Engineer: The surface to be covered is an exposed strand edge and a neighboring patch of aromatic side chains on a molybdopterin-dependent oxidoreductase from Actinomycetes, possibly a single domain of it.

The target sequence is: MLGVIALGAAGVAAGPALSNSLDSLLSGLSRQDPTGLTGLLPNAGGFRYYSVTGPVKPVAAADYRLTVGGLVDRPAGYGLADLQALPQHRIVHDVQCVTGWRVPATPFEGVRLADLLDAAGVRSGATAVHFSCFDGSYTESLTLDQARRDDVLVALKMQDQPVSHDHGGPVRLYVAPMYFYKSAKWLSGITVTPTVQRGYWEQNGYDVDAWVGKSNGRDDAPTS

The starting minibinder, 63 residues long, is: MPEFLEETGILPELEEIAKIDDLAEFARRYNAILARGLTPEQRRQTMDEMFRLAAEEGIMLIQ

In silico complex, binder last:
């Protein structure tokens, strides 16, 4: 089970340039999966998987905690069982990476972020939400209007299975209408803030308002 | 390919980094480049090129 894959600039000459032993291992694994149906599964004819922030230590499901805080009346902490007990919503949507990969018809299931924000009681003066991750460094953000959309989940399942560690589990953000970098892996904190705080990708020149086909200089087709 | 990558010597560094087997070393060296005095646009161009080079080396770069 491998992580979410973003390979937008590639596709032309991936295989011939590489001859290391890790590729041989991944190639063996890729022969057993559907070719190209979902880029979230390892369809790696010799591909290795990397994280831009480096390796991330798994957190056991029993130890997982999500905090909701900031400019709210009722800060809260959730364990995985607490999140599982809340109403679940399933979205089937194409996943679009800013690097060009599209994974069609990918189901995510979880708690609407809006429901967590409503439970916390967002105070006046708040305009944004900041997301922190237990990798220790990755962050992202949304405006409150974006965060309250019904297609934004605190996701517990991907492909109808619990979110694996490599896919950002046990809990990750899913922002269906935006490029996938907004869908923060290894979610550990939700902080309601007075202004948008630029996240990892935005600090590196990517757009805060990351609508597919309408941002980052891309014209990718709308996702559904 | 943005011309500043060649001018600054970043492109050869990215080509070297793309061949690193150790994930922690890969991430450390890659992010050290991004932490230089680059503009946000230059950092994006650097990341776009790293994705291209990683794909040539058979690396799927995830968040």

How do they meet?

Analyst: The binder's terminal strand pairs with the target strand around Y50, while its fourth helix lies against target W201, N204 and Y206. All structures and binding outcomes here are computed, and none is measured. Each mutant is compared with the reference, the best design so far.

Engineer: What does F51I+A55E+L61R do to the binder?

Analyst: It is predicted to impair binding. In the reference, binder F51 rests on target T99 and W201, L61 on target Y50 and V52, and A55 only grazes the target. The mutant has no reliable pose. Putting charge into nonpolar contacts may be costly, but the replacements cannot be judged separately.

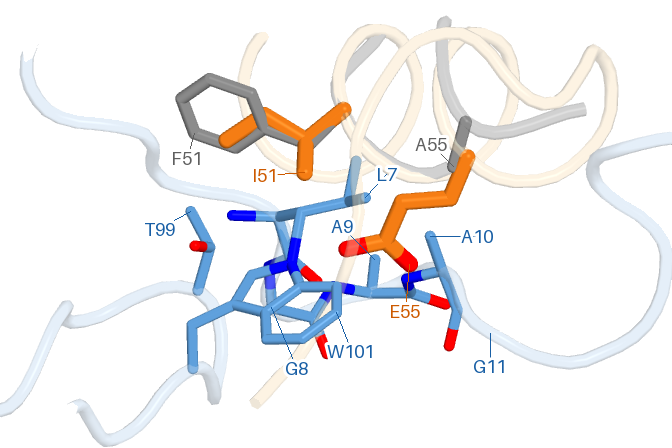
F51I and A55E are overlaid on the reference pose near target G11, T99 and W101, with old side chains gray, new ones orange and target residues blue. These views use one predicted model apiece and draw its polar contacts as dashes; only those that persist from model to model count as bonds in the text.

Engineer: What about R43I?

Analyst: It is predicted to be severely damaging. Binder R43, in the fourth helix, hydrogen-bonds to target N204 and the backbone of Q203. Isoleucine's side chain can make neither bond, which probably matters, although the mutant cannot be placed with confidence.

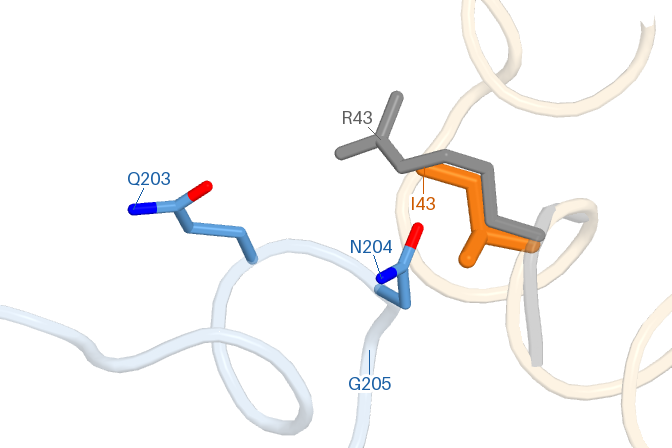
R43I is overlaid on the reference pose beside target Q203, N204 and G205.

Engineer: And D21A+N31S+E56Y?

Analyst: This mutant is expected to be a much weaker binder. Binder D21 forms a salt bridge with target R48, N31 hydrogen-bonds to target Y200 and the V52 backbone, and E56 is marginal. Alanine removes the charge and serine shortens the reach, but with combined replacements and an uncertain pose, the blame stays unassigned.

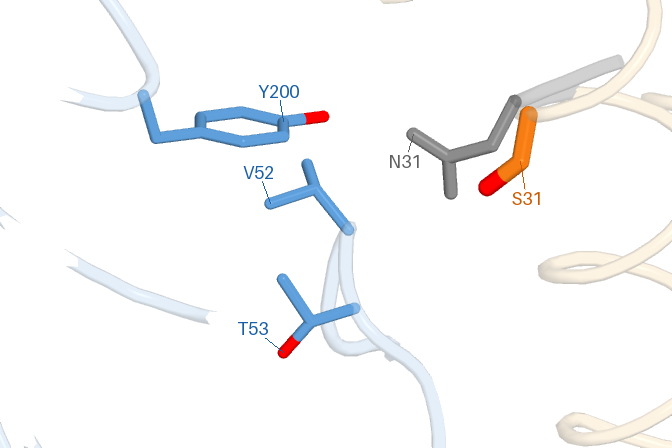
N31S is overlaid on the reference pose near target V52, T53 and Y200.

Engineer: How does K19Y+R44G+I59K fare?

Analyst: It is inferior by the score. Binder K19 has no steady contact, whereas R44 lies against target G205 and Y206, and I59 against target R48 and Y50. No dependable pose emerges. Glycine may loosen the helix, and lysine may be repelled by target R48.

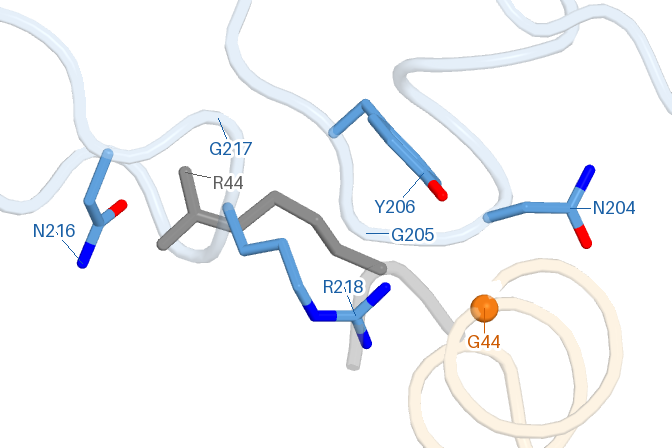
R44G is shown with target N204, G205, Y206, N216 and R218.

Engineer: What happens with Q63I, at the binder's end?

Analyst: It is predicted to destabilize the complex. Glutamine sits against target Y138 and K185, while isoleucine's placement is unresolved. The site plausibly prefers a flexible polar side chain to a branched hydrocarbon.

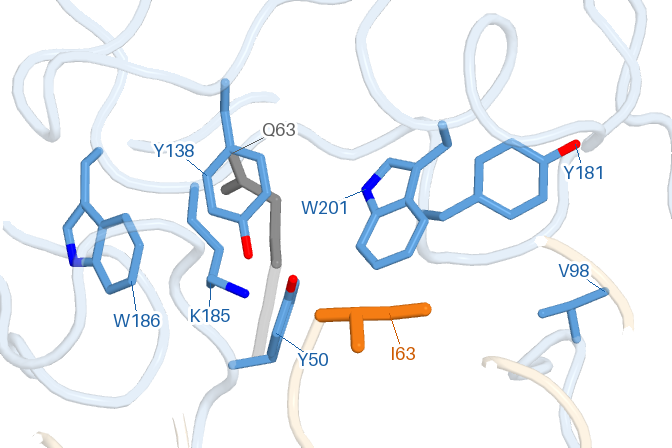
Q63I is shown among target Y138, Y181, K185 and W186.

Engineer: And R44I?

Analyst: It is predicted to impair binding. Besides packing, binder R44 hydrogen-bonds to the backbone of target N216, though it lies near the positive target R218. The mutant's pose is uncertain, but relieving that repulsion apparently does not repay the loss of arginine's reach and polarity.

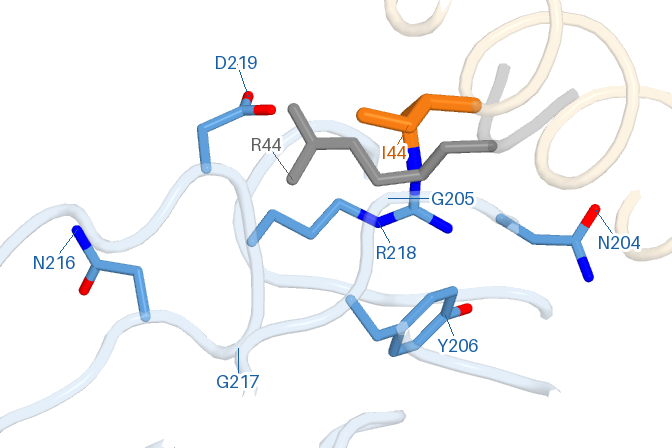
R44I is shown beside target G205, Y206, N216 and R218.

Engineer: What comes of L34Q+F51Y+L61V?

Analyst: A weaker binder is expected. Binder L34 only brushes target Y200 and N204. Tyrosine adds a hydroxyl where F51 meets target T99 and W201, and valine shortens the side chain covering target Y50 and V52. Either could hurt, but there is no trustworthy pose to consult.

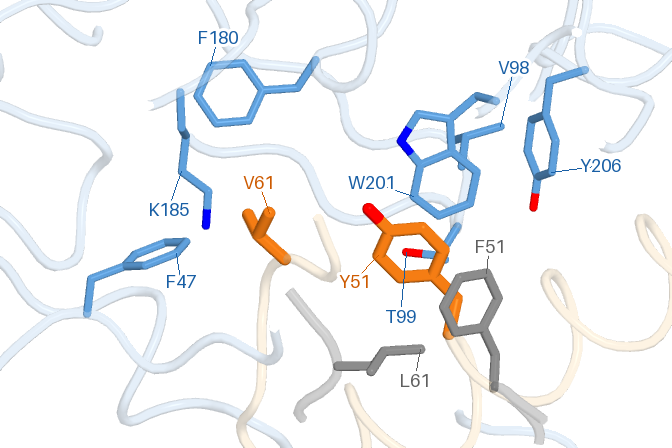
F51Y and L61V are shown with target F47, T99, F180 and W201.

Engineer: What about L23E, in the third helix?

Analyst: It is predicted to improve binding and becomes the reference. Glutamate keeps leucine's packing against target Y50, G54 and P55 and adds a hydrogen bond to the target S51 backbone. The pose also shifts: binder M47 reaches target Y200 and R44 meets target R218, while the bonds from N31 to target Y200 and from R44 to target N216 disappear. The gain therefore need not come from the new bond.

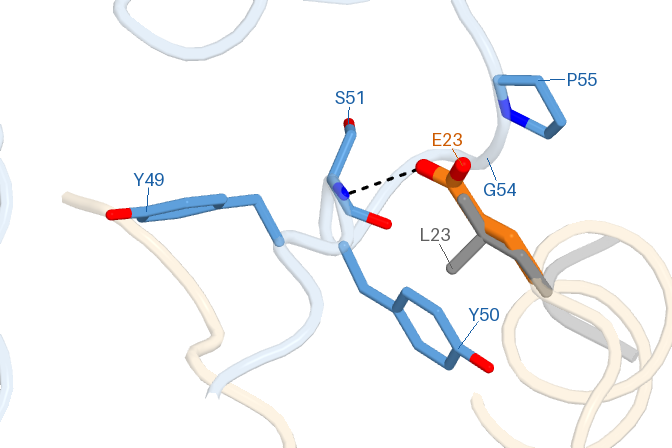
L23E is shown with target Y50, S51, G54 and P55.

Engineer: And F51L?

Analyst: It is predicted to stabilize the complex and is carried forward. Leucine touches target T99 and W201, just as phenylalanine does. Elsewhere, binder N31 regains its bond to target Y200, and R44 leaves target R218. A smaller nonpolar side chain may let the helix settle better, though the local contacts do not show why.

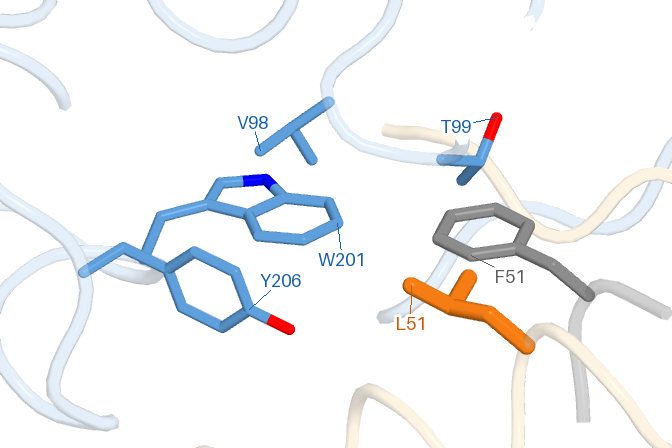
F51L is shown against target V98, T99, W201 and Y206.

Engineer: How does R43S+M60V+L61V compare?

Analyst: It is inferior by the score. Serine still touches target N204 but loses the bond to the Q203 backbone. Binder V60 preserves the strand pairing while trading target W101 for P34, and V61 keeps target V52 but loses Y50. Shorter side chains seem to cover this surface less well, though none is isolated here.

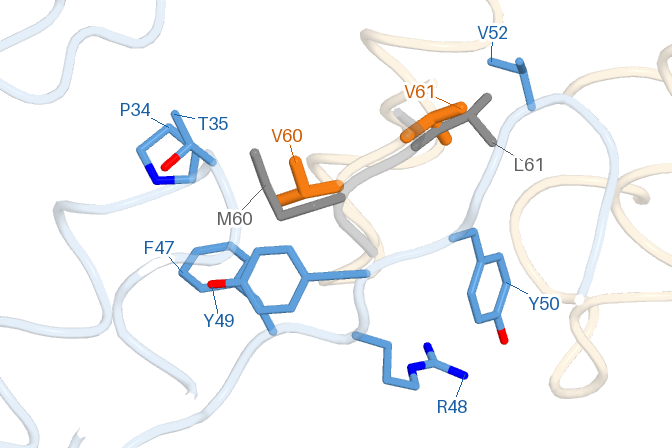
M60V and L61V are shown with target P34, F47, Y49, Y50 and V52.

Engineer: What does M47D do?

Analyst: It is predicted to destabilize the complex greatly. Binder M47 nestles among target Y200, W201, N204 and Y206, a largely aromatic site suited to flexible, nonpolar methionine. The mutant has no convincing pose, but aspartate would presumably lose that packing and pay to bury a charge.

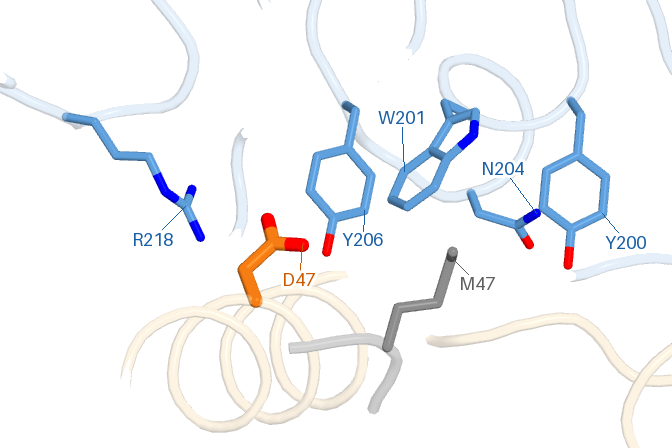
M47D is overlaid on the reference pose among target Y200, W201, N204 and Y206.

Engineer: And I62G, in the binder's strand?

Analyst: It is predicted to be tolerated, with about the same standing, so the reference stays. Packing against target Y49 goes, but the backbone bonds to target Y50 and V52 persist. Binder R43 gains a bond to target N204, and Q63 to target K185. These may compensate, or the backbone may simply matter most here.

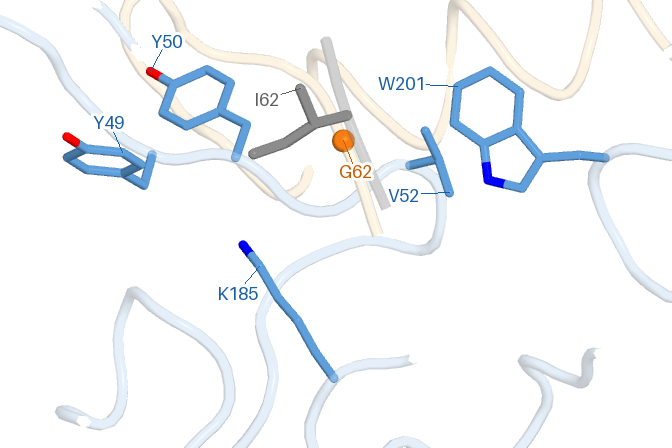
I62G is shown beside target Y49, Y50, V52 and K185.

Engineer: What about Y30F+P40K+I62M?

Analyst: This mutant is predicted to be advantageous and becomes the reference. Binder position 30 barely reaches target Y200 with either ring. K40 packs against target G205, which proline only skims, but approaches the like charge of target R198. M62 keeps the strand bonds and exchanges target Y49 for F180. Binder I20, A27 and Q63 also gain contacts with target Y50, T53 and K185, respectively. No single replacement can take the credit.

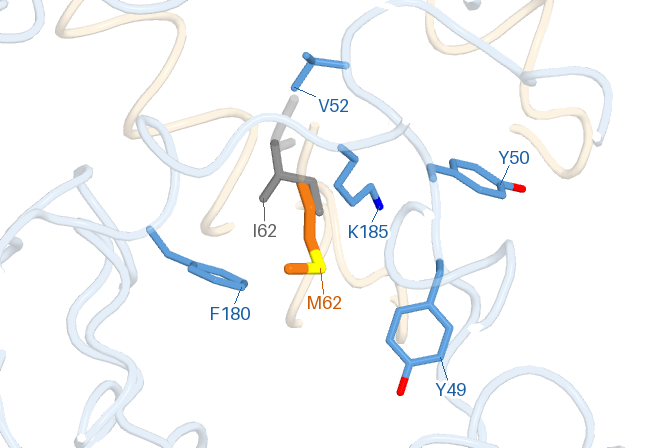
I62M is shown with target Y49, Y50, V52 and F180.

Engineer: How does E49Y fare?

Analyst: Predicted binding is essentially unchanged, and the replacement is not kept. Neither side chain at this fourth-helix position engages the target steadily, which likely explains the indifference. Binder A27 loses its contact with target T53 without evident cost.

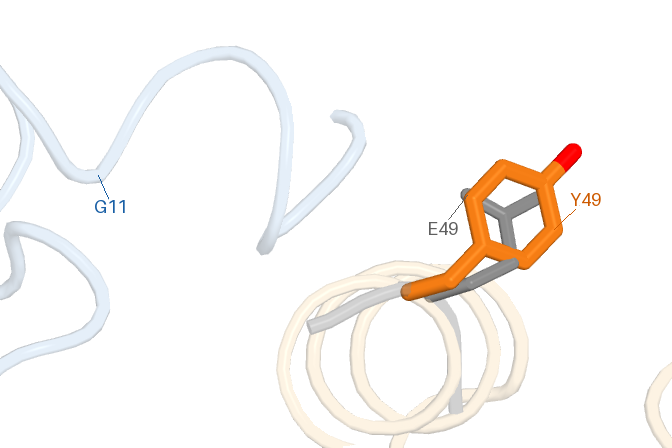
E49Y is shown with target G11.

Engineer: And E23P?

Analyst: It is predicted to be tolerated, roughly level with the reference, which keeps glutamate. Proline retains target Y50 and P55 but gives up G54 and the S51 bond. Meanwhile, binder D21 gains a backbone bond to target Y50, and M60 touches target G39. The S51 bond thus appears dispensable.

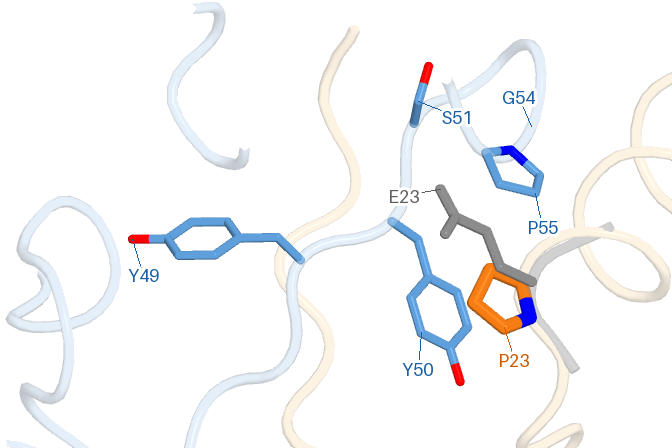
E23P is shown beside target Y50, S51, G54 and P55.

Engineer: Which design is best overall?

Analyst: The one carrying L23E+Y30F+P40K+F51L+I62M. It is expected to be a far stronger binder than the start, and its interface is modelled with confidence.

Its sequence is: MPEFLEETGILPELEEIAKIDDEAEFARRFNAILARGLTKEQRRQTMDEMLRLAAEEGIMLMQ

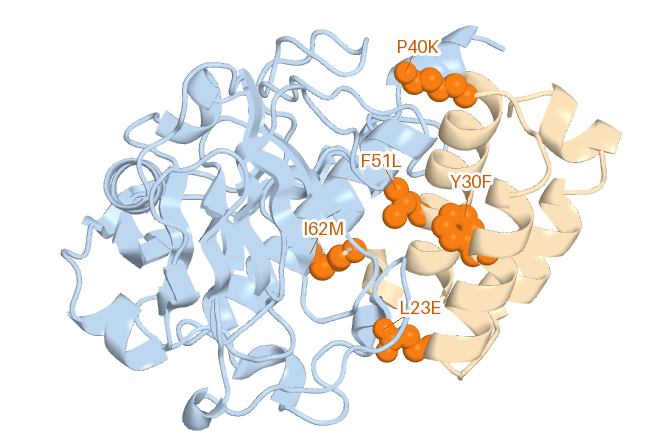
The final complex is shown with the target pale blue, the binder pale orange and side chains that differ from the start as orange spheres.

Engineer: What does this target want from a binder?

Analyst: The predictions favor a strand, binder positions 59 to 62, paired with the backbone of target R48, Y50 and V52. Sizeable nonpolar side chains seem preferred at 59 to 61, though that evidence comes from combined replacements, while 62 is permissive. Against the aromatic patch they favor methionine at binder 47 and leucine over phenylalanine at 51.

Around that core, they favor arginine at binder 43 and 44, glutamine at 63, and glutamate or proline at 23. The polar contacts of binder D21 and N31 look worth keeping, with less certainty. Above all, they argue against placing aspartate in the aromatic site at 47 or replacing the hydrogen-bonding arginine at 43 with a branched hydrocarbon.